The target is a DUF6894 domain-containing protein from Sphingomonadales, possibly just one domain of it: MMPAFYFHLRGDEYHVPDLTGQEWPDEMEARREAERLAAELVDTARLAGGLPRGGTIEVLDADQRPILTLPLQSGERK

The starting binder is a 114-residue nanobody: DVQLQESGGGLVQAGGSLRLSCAASGSTFGILARGWWRQAPGKEREFVARIFSGGATDLADSVKGRFTISIDSAENTLALQMNRLKPEDTAVYYCFALSFPIYWGQGTQVTVSS

Predicted structure:
Amino acid sequence: MMPAFYFHLRGDEYHVPDLTGQEWPDEMEARREAERLAAELVDTARLAGGLPRGGTIEVLDADQRPILTLPLQSGERK
Amino acid sequence: DVQLQESGGGLVQAGGSLRLSCAASGSTFGILARGWWRQAPGKEREFVARIFSGGATDLADSVKGRFTISIDSAENTLALQMNRLKPEDTAVYYCFALSFPIYWGQGTQVTVSS
Repeated sequence: MMPAFYFHLRGDEYHVPDLTGQEWPDEMEARREAERLAAELVDTARLAGGLPRGGTIEVLDADQRPILTLPLQSGERK
Repeated sequence: DVQLQESGGGLVQAGGSLRLSCAASGSTFGILARGWWRQAPGKEREFVARIFSGGATDLADSVKGRFTISIDSAENTLALQMNRLKPEDTAVYYCFALSFPIYWGQGTQVTVSS
């Protein structure tokens, strides 16, 4: 059984918890999925006025341990 | 999935008011923001207003002070109150729900005559 990861969206103006989770083979694949989700959300948000600065995807494992925090609309390189 | 249905459009004289509504059906869990776009004939789509799940609002400069956006949580209905309408507000107005993926309504026509 593959481990579960939880992808929460957070910002000053919104908080969207992931109550379902997704199963991925390891943290590396969960990170890839977080990067894909961030890119797609930023892209589609342009149609809706863009995202406010400071938003993130926070990825937790099944034990609620943080795996990574990924900015949603960053001018920074990571 | 979320389905969106706009209503409240129509013909109104300049200086008048209209109130648009957008009913959401399906699961609204996971929506960051809801809002409105508009598109006039021959023009690009223009952002109008949005309200985030945390309650903060953002309006385009061209409508600030004239339009108000709100959510009636009891009916899960997004509303856009449009006051002091001008002919340049004439457009099809679309509601949207920003989530993954973004959802759009089918649009409602607003026509402001001089």

Numbering runs sequentially along each chain, without an antibody scheme. Every structure and binding outcome here is computed, and none has been measured.

The site combines a strand, including target Tyr14, His15 and Val16, with its flanking loops and a helical face running from Leu37 to Ala48. The binder's CDR1 and CDR2 meet the strand region, while CDR3 and several framework residues lie against the helix. CDR2 also reaches the loop just beyond that helix. Each trial mutates the reference, the best design so far.

## Trial 1: positions 54 and 100

We mutate glycine 54 to lysine and phenylalanine 100 to arginine. Binder Gly54 forms a backbone hydrogen bond with target Glu13, and Phe100 rests on target Leu37 and Glu40. The predicted call is far better, and both mutations enter the reference.

Lys54 keeps that bond, adds one to the target's Gly11 backbone, and lies along Glu13, Tyr14 and His15. Arg100 retains Leu37, and binder Ile102 gains target Leu47. Positive charge plausibly suits these acidic surroundings, though we cannot divide the credit.

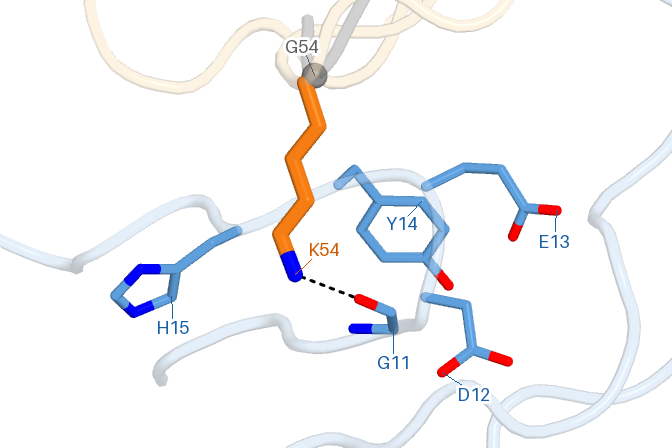
Glycine 54 to lysine beside target Gly11 through His15, with the old residue gray, the new one orange and the target blue. The close-ups each come from a single predicted structure, whose polar contacts are dashed; the text goes by what most predictions agree on, which may be fewer bonds.

## Trial 2: position 53

Binder Ser53 hydrogen-bonds to the backbone of target His15. If we mutate serine 53 to asparagine, we see tighter predicted binding, and this becomes the reference.

Asn53 preserves the bond and also leans on target Tyr14, so the larger polar side chain probably adds useful packing. Elsewhere, binder Ala56 gains target Glu13 and Ile102 gains Ala48, while Phe47 leaves Ala48 and Gly49.

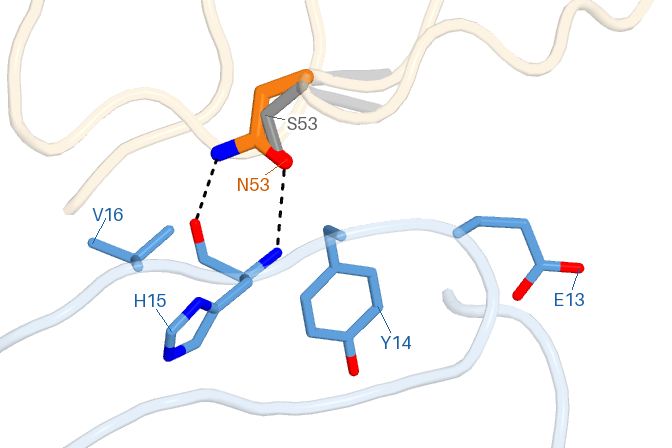
Serine 53 to asparagine near target Tyr14 and His15.

## Trial 3: positions 30, 32 and 98

The mutations are glycine 30 to aspartate, leucine 32 to valine and leucine 98 to isoleucine. Gly30 grazes target Val16, Leu32 nestles among target Leu9, Tyr14, Val16 and Leu41, and Leu98 covers target Thr44, Ala45 and Ala48. The predicted effect on binding is unfavorable.

Asp30 now packs against Val16, but Val32 reaches only Tyr14 and Ile98 loses Thr44. Binder Trp37 also loses a hydrogen bond to the target's Leu47 backbone. Poorer filling of the hydrophobic surface is a likely cause.

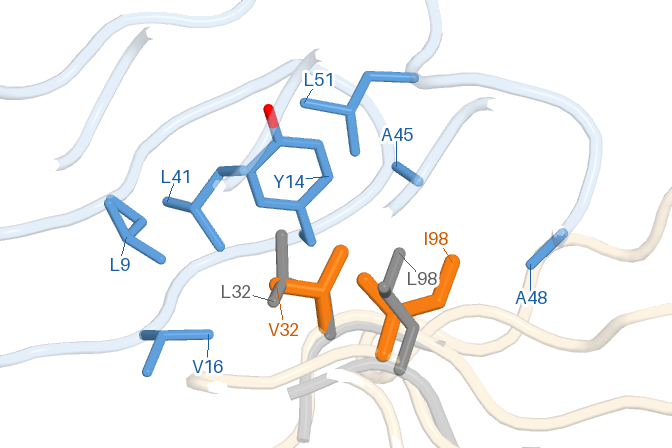
Leucine 32 to valine and leucine 98 to isoleucine, with target Leu9, Tyr14, Leu41 and Ala48.

## Trial 4: positions 52 and 100

Binder Phe52 sits against target Glu13, Tyr14 and Pro52, and Arg100 against target Leu37. Looking at phenylalanine 52 to histidine with arginine 100 to glutamate, the predicted verdict is strongly unfavorable.

No reliable complex emerges, so there are no new contacts to read. Histidine is more polar than phenylalanine, and Glu100 could be repelled by target Glu40. Either might be responsible.

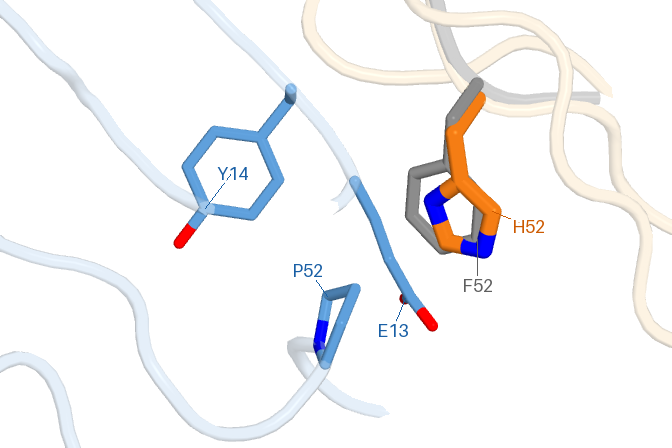
Phenylalanine 52 to histidine beside target Glu13, Tyr14 and Pro52.

## Trial 5: positions 52 and 100 again

Now we mutate phenylalanine 52 to methionine and arginine 100 to isoleucine, replacing the same contacts around target Tyr14 and Leu37. Next to the reference, this variant is predicted to bind far worse.

Its placement on the target is uncertain. Both replacements are hydrophobic, which suggests that this property alone is insufficient: the flat ring, the positive charge or both may matter.

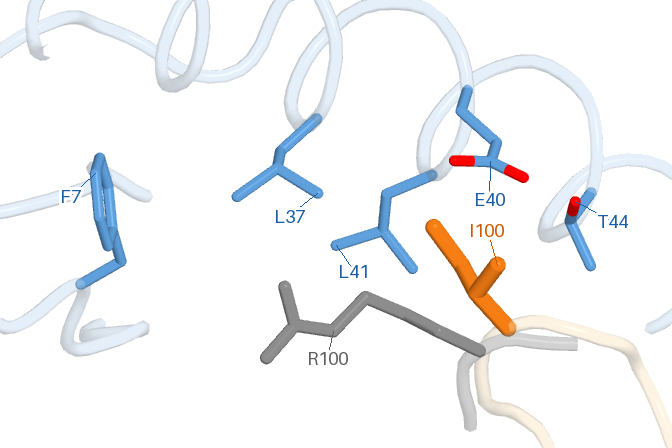
Arginine 100 to isoleucine, laid onto the earlier design's pose near target Leu37 and Glu40.

## Trial 6: positions 52, 98 and 102

We mutate phenylalanine 52 to leucine, leucine 98 to threonine and isoleucine 102 to valine. Phe52 meets target Tyr14 and its neighbors, Leu98 lies on the helix, and Ile102 touches target Thr44, Leu47 and Ala48. Together, the mutations make the binder's predicted binding much weaker.

The variant has no dependable docking position. Each side chain shrinks, which may loosen packing against strand and helix at once.

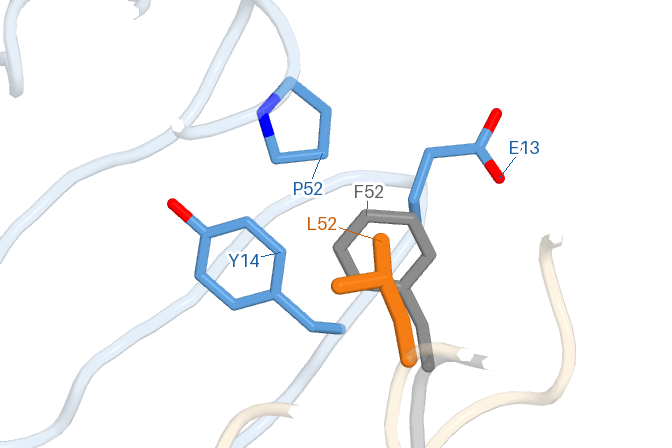
Phenylalanine 52 to leucine with target Glu13, Tyr14 and Pro52.

## Trial 7: position 58

Binder Asp58 only brushes target Arg77. For aspartate 58 to glutamate, the predicted call is little difference, so the reference stays.

Glu58 finds no consistent partner, and binder Ala56 slips off target Glu13. Lengthening an acid near an arginine evidently does not guarantee a salt bridge.

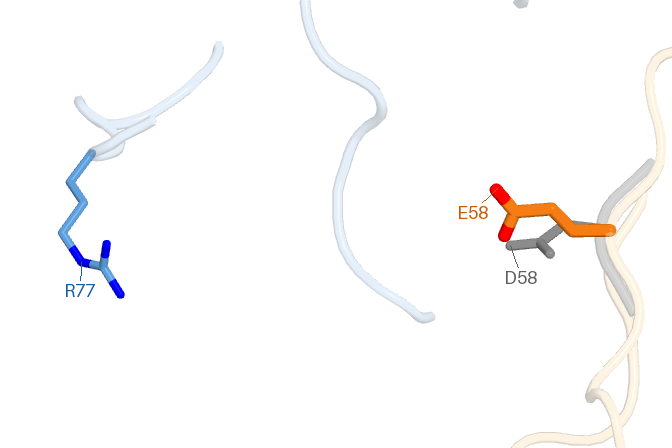
Aspartate 58 to glutamate near target Arg77.

## Trial 8: positions 30, 50 and 98

Binder Arg50 hydrogen-bonds to the backbone of target Ala48, Gly49 and Gly50, while Gly30 skims target Val16 and Leu98 covers the helix. If we mutate glycine 30 to alanine, arginine 50 to lysine and leucine 98 to valine, we see much looser predicted binding.

Ala30 remains marginal. Lys50 keeps the hydrogen bonds but stops packing on Gly49. Val98 hardly reaches Ala45 and Ala48, and binder Ile102 loses target Leu47 and Ala48. Retained hydrogen bonds apparently cannot make up for thinner packing.

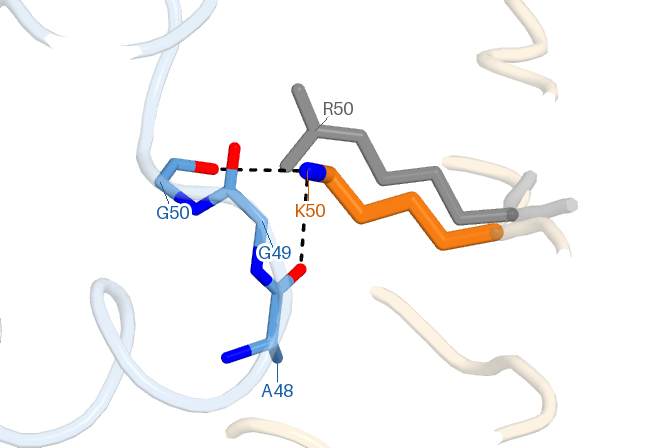
Arginine 50 to lysine beside target Ala48, Gly49 and Gly50.

## Trial 9: position 29

Binder Phe29 rests on target Pro17 and Leu19. Mutating phenylalanine 29 to valine has a roughly neutral predicted effect, and we keep phenylalanine.

Val29 holds Leu19 but gives up Pro17. With nothing else mutated, we can infer that the ring's contact with Pro17 contributes little.

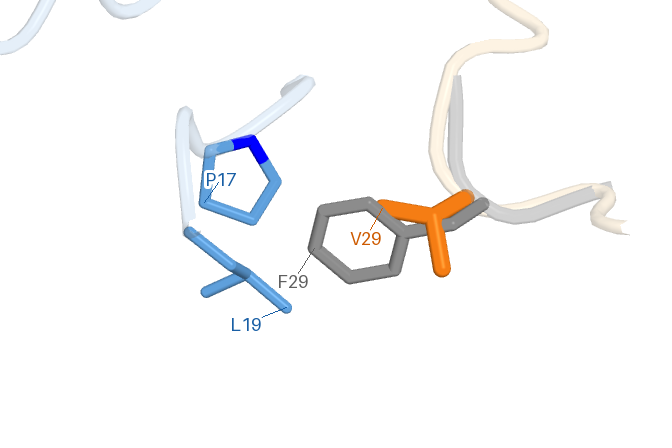
Phenylalanine 29 to valine next to target Pro17 and Leu19.

## Trial 10: positions 50, 53 and 99

Binder Arg50 bonds to the target backbone at the helix end, Asn53 engages target Tyr14 and His15, and Ser99 lightly touches target Leu41 and Thr44. Looking at arginine 50 to phenylalanine, asparagine 53 to glycine and serine 99 to aspartate, the computed verdict is very unfavorable.

The complex cannot be modelled with confidence. Neither Phe50 nor Gly53 offers a side-chain hydrogen bond, and Asp99 brings charge toward a largely nonpolar patch, so several causes are plausible.

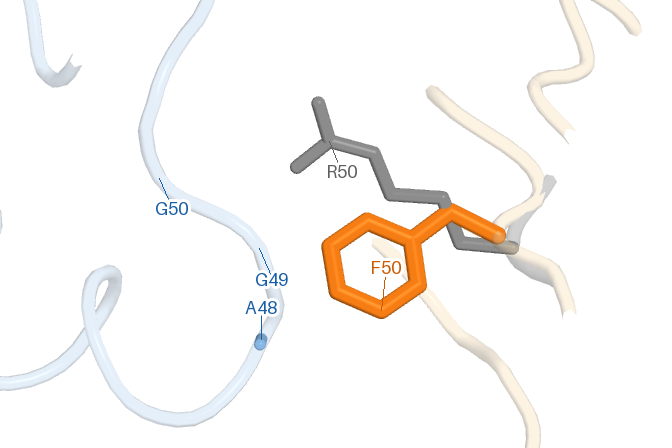
Arginine 50 to phenylalanine, laid onto the earlier design's pose at target Ala48 through Gly50.

## Trial 11: positions 29, 32 and 52

We mutate phenylalanine 29 to asparagine, leucine 32 to phenylalanine and phenylalanine 52 to glutamine. Phe29 touches target Pro17 and Leu19, while Leu32 and Phe52 both contact target Tyr14. Compared with the reference, the variant is expected to bind far worse.

No trustworthy arrangement appears. Polar amides replace hydrophobic rings, and Phe32 may crowd the space between strand and helix.

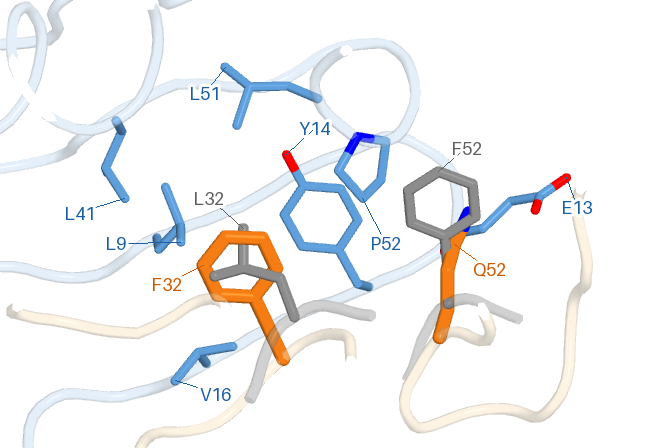
Leucine 32 to phenylalanine and phenylalanine 52 to glutamine around target Leu9, Tyr14, Leu41 and Pro52.

## Trial 12: positions 98 and 99

Binder Leu98 covers target Thr44, Ala45 and Ala48, and Ser99 skims Leu41 and Thr44. Mutating leucine 98 to glycine and serine 99 to glycine makes the nanobody bind far worse in the prediction.

How it would dock is unresolved. Adjacent glycines remove the side chains facing the helix and probably make CDR3 floppier.

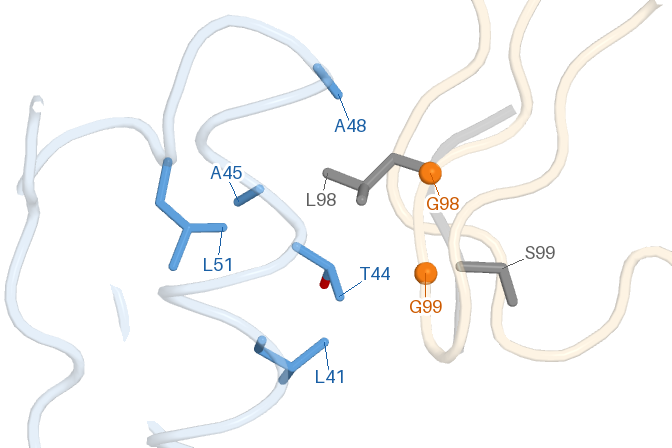
Leucine 98 and serine 99 to glycine, facing target Leu41, Thr44, Ala45 and Ala48.

## Trial 13: positions 32 and 98

Binder Leu32 sits among target Leu9, Tyr14, Val16 and Leu41, and Leu98 lies against Thr44, Ala45 and Ala48. For leucine 32 to tyrosine with leucine 98 to tyrosine, the predicted call is far worse.

The modelled placement is unreliable. Bulky rings with polar tips may not fit where leucines do.

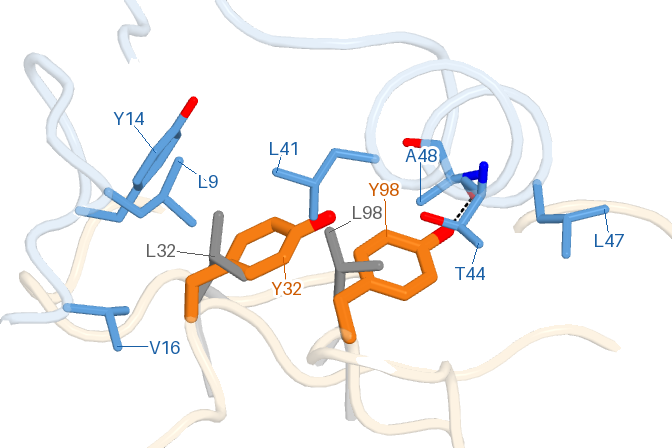
Leucines 32 and 98 to tyrosine, with target Leu9, Tyr14, Leu41 and Ala48.

## Trial 14: positions 32, 54 and 98

Binder Leu32 and Leu98 supply those same hydrophobic contacts, and Lys54 runs along target Gly11 through Tyr14. If we mutate leucine 32 to isoleucine, lysine 54 to arginine and leucine 98 to proline, we see far looser predicted binding.

There is no convincing complex to inspect. Proline is the most drastic substitution, since it constrains the backbone and removes its hydrogen-bond donor, but the other mutations could contribute.

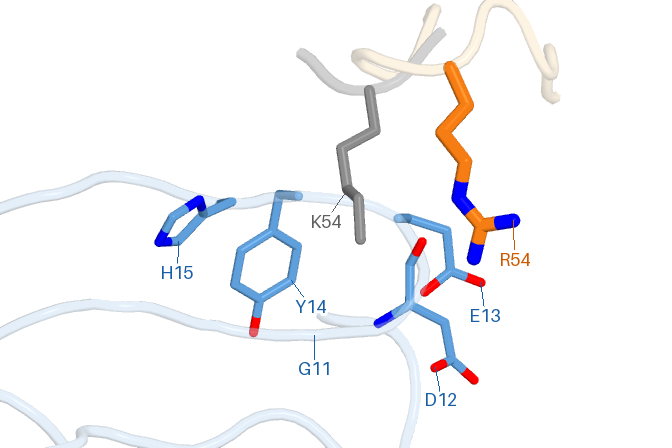
Lysine 54 to arginine, laid onto the earlier design's pose along target Gly11 through His15.

## Trial 15: positions 30, 31 and 100

We mutate glycine 30 to threonine, isoleucine 31 to methionine and arginine 100 to tyrosine. Gly30 and Ile31 graze target Val16, and Arg100 contacts target Leu37. The predicted effect is strongly unfavorable.

Thr30 and Met31 still only graze Val16. Tyr100 trades Leu37 for packing and a hydrogen bond with target Glu40. These contacts do not explain so large a drop, though the lost positive charge may play a part.

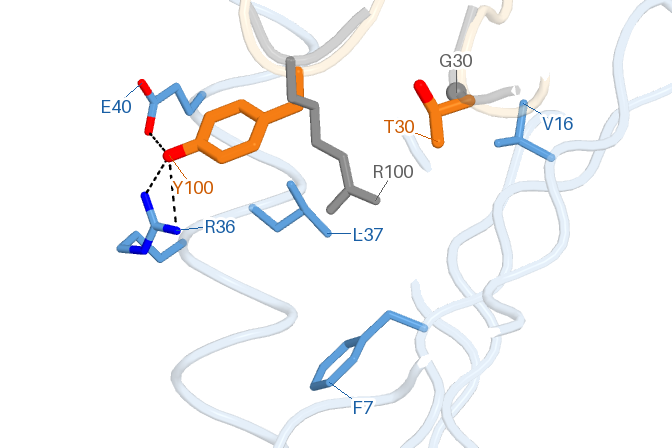
Arginine 100 to tyrosine and glycine 30 to threonine, with target Val16, Leu37 and Glu40.

## Trial 16: positions 32, 56 and 101

Binder Leu32 contacts target Leu9, Tyr14, Val16 and Leu41, Ala56 rests on target Glu13, and Pro101 brushes target Thr44. Looking at leucine 32 to isoleucine, alanine 56 to serine and proline 101 to asparagine, the predicted verdict is favorable, and all three enter the reference.

Ile32 keeps its partners except Val16, while Ser56 and Asn101 only lightly touch Glu13 and Thr44. These contacts do not account for the gain, although binder Asp58 now forms a salt bridge with target Arg77. Isoleucine is tolerated here, which points suspicion in trial 14 toward Pro98 or Arg54.

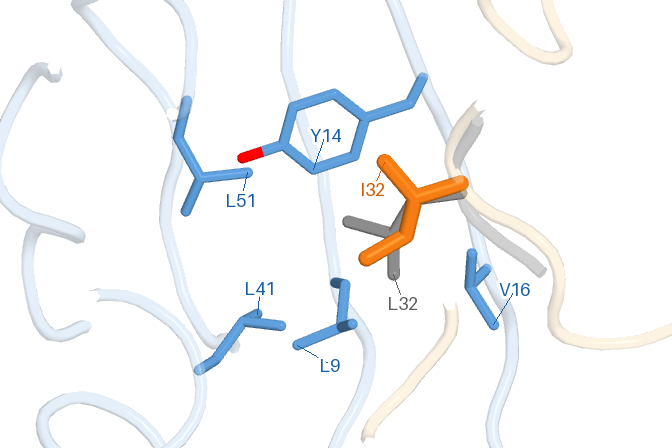
Leucine 32 to isoleucine among target Leu9, Tyr14, Val16 and Leu41.

## What the predictions favor

The best design combines trials 1, 2 and 16. Its interface is confidently modelled, and its predicted binding is far better than the start's: DVQLQESGGGLVQAGGSLRLSCAASGSTFGIIARGWWRQAPGKEREFVARIFNKGSTDLADSVKGRFTISIDSAENTLALQMNRLKPEDTAVYYCFALSRNIYWGQGTQVTVSS

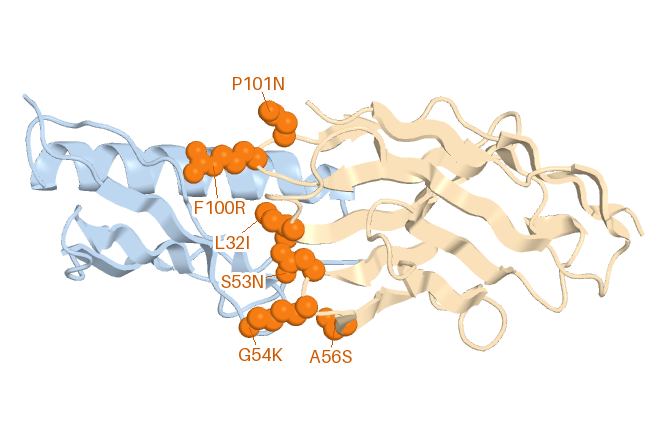
The final complex, with the target pale blue, the binder pale orange and side chains that differ from the start as orange spheres.

Along the target's strand, the predictions favor Phe52 against Tyr14, Asn53 bonding to the His15 backbone, and Lys54 beside the acidic loop. Between strand and helix, they favor leucine or isoleucine at binder position 32. On the helix, they favor Leu98 and Ile102 for hydrophobic packing, Arg100 by target Leu37, and Arg50 bonding to the backbone at the helix end. Binder position 29 tolerates valine, and 58 tolerates glutamate.

Avoid aromatic rings or valine at 32, a neutral or acidic residue at 100, and replacements for Arg50, Phe52 or Leu98. Every such variant is predicted to bind worse than its reference, but each carries several mutations, so these cautions are inferences about the individual positions.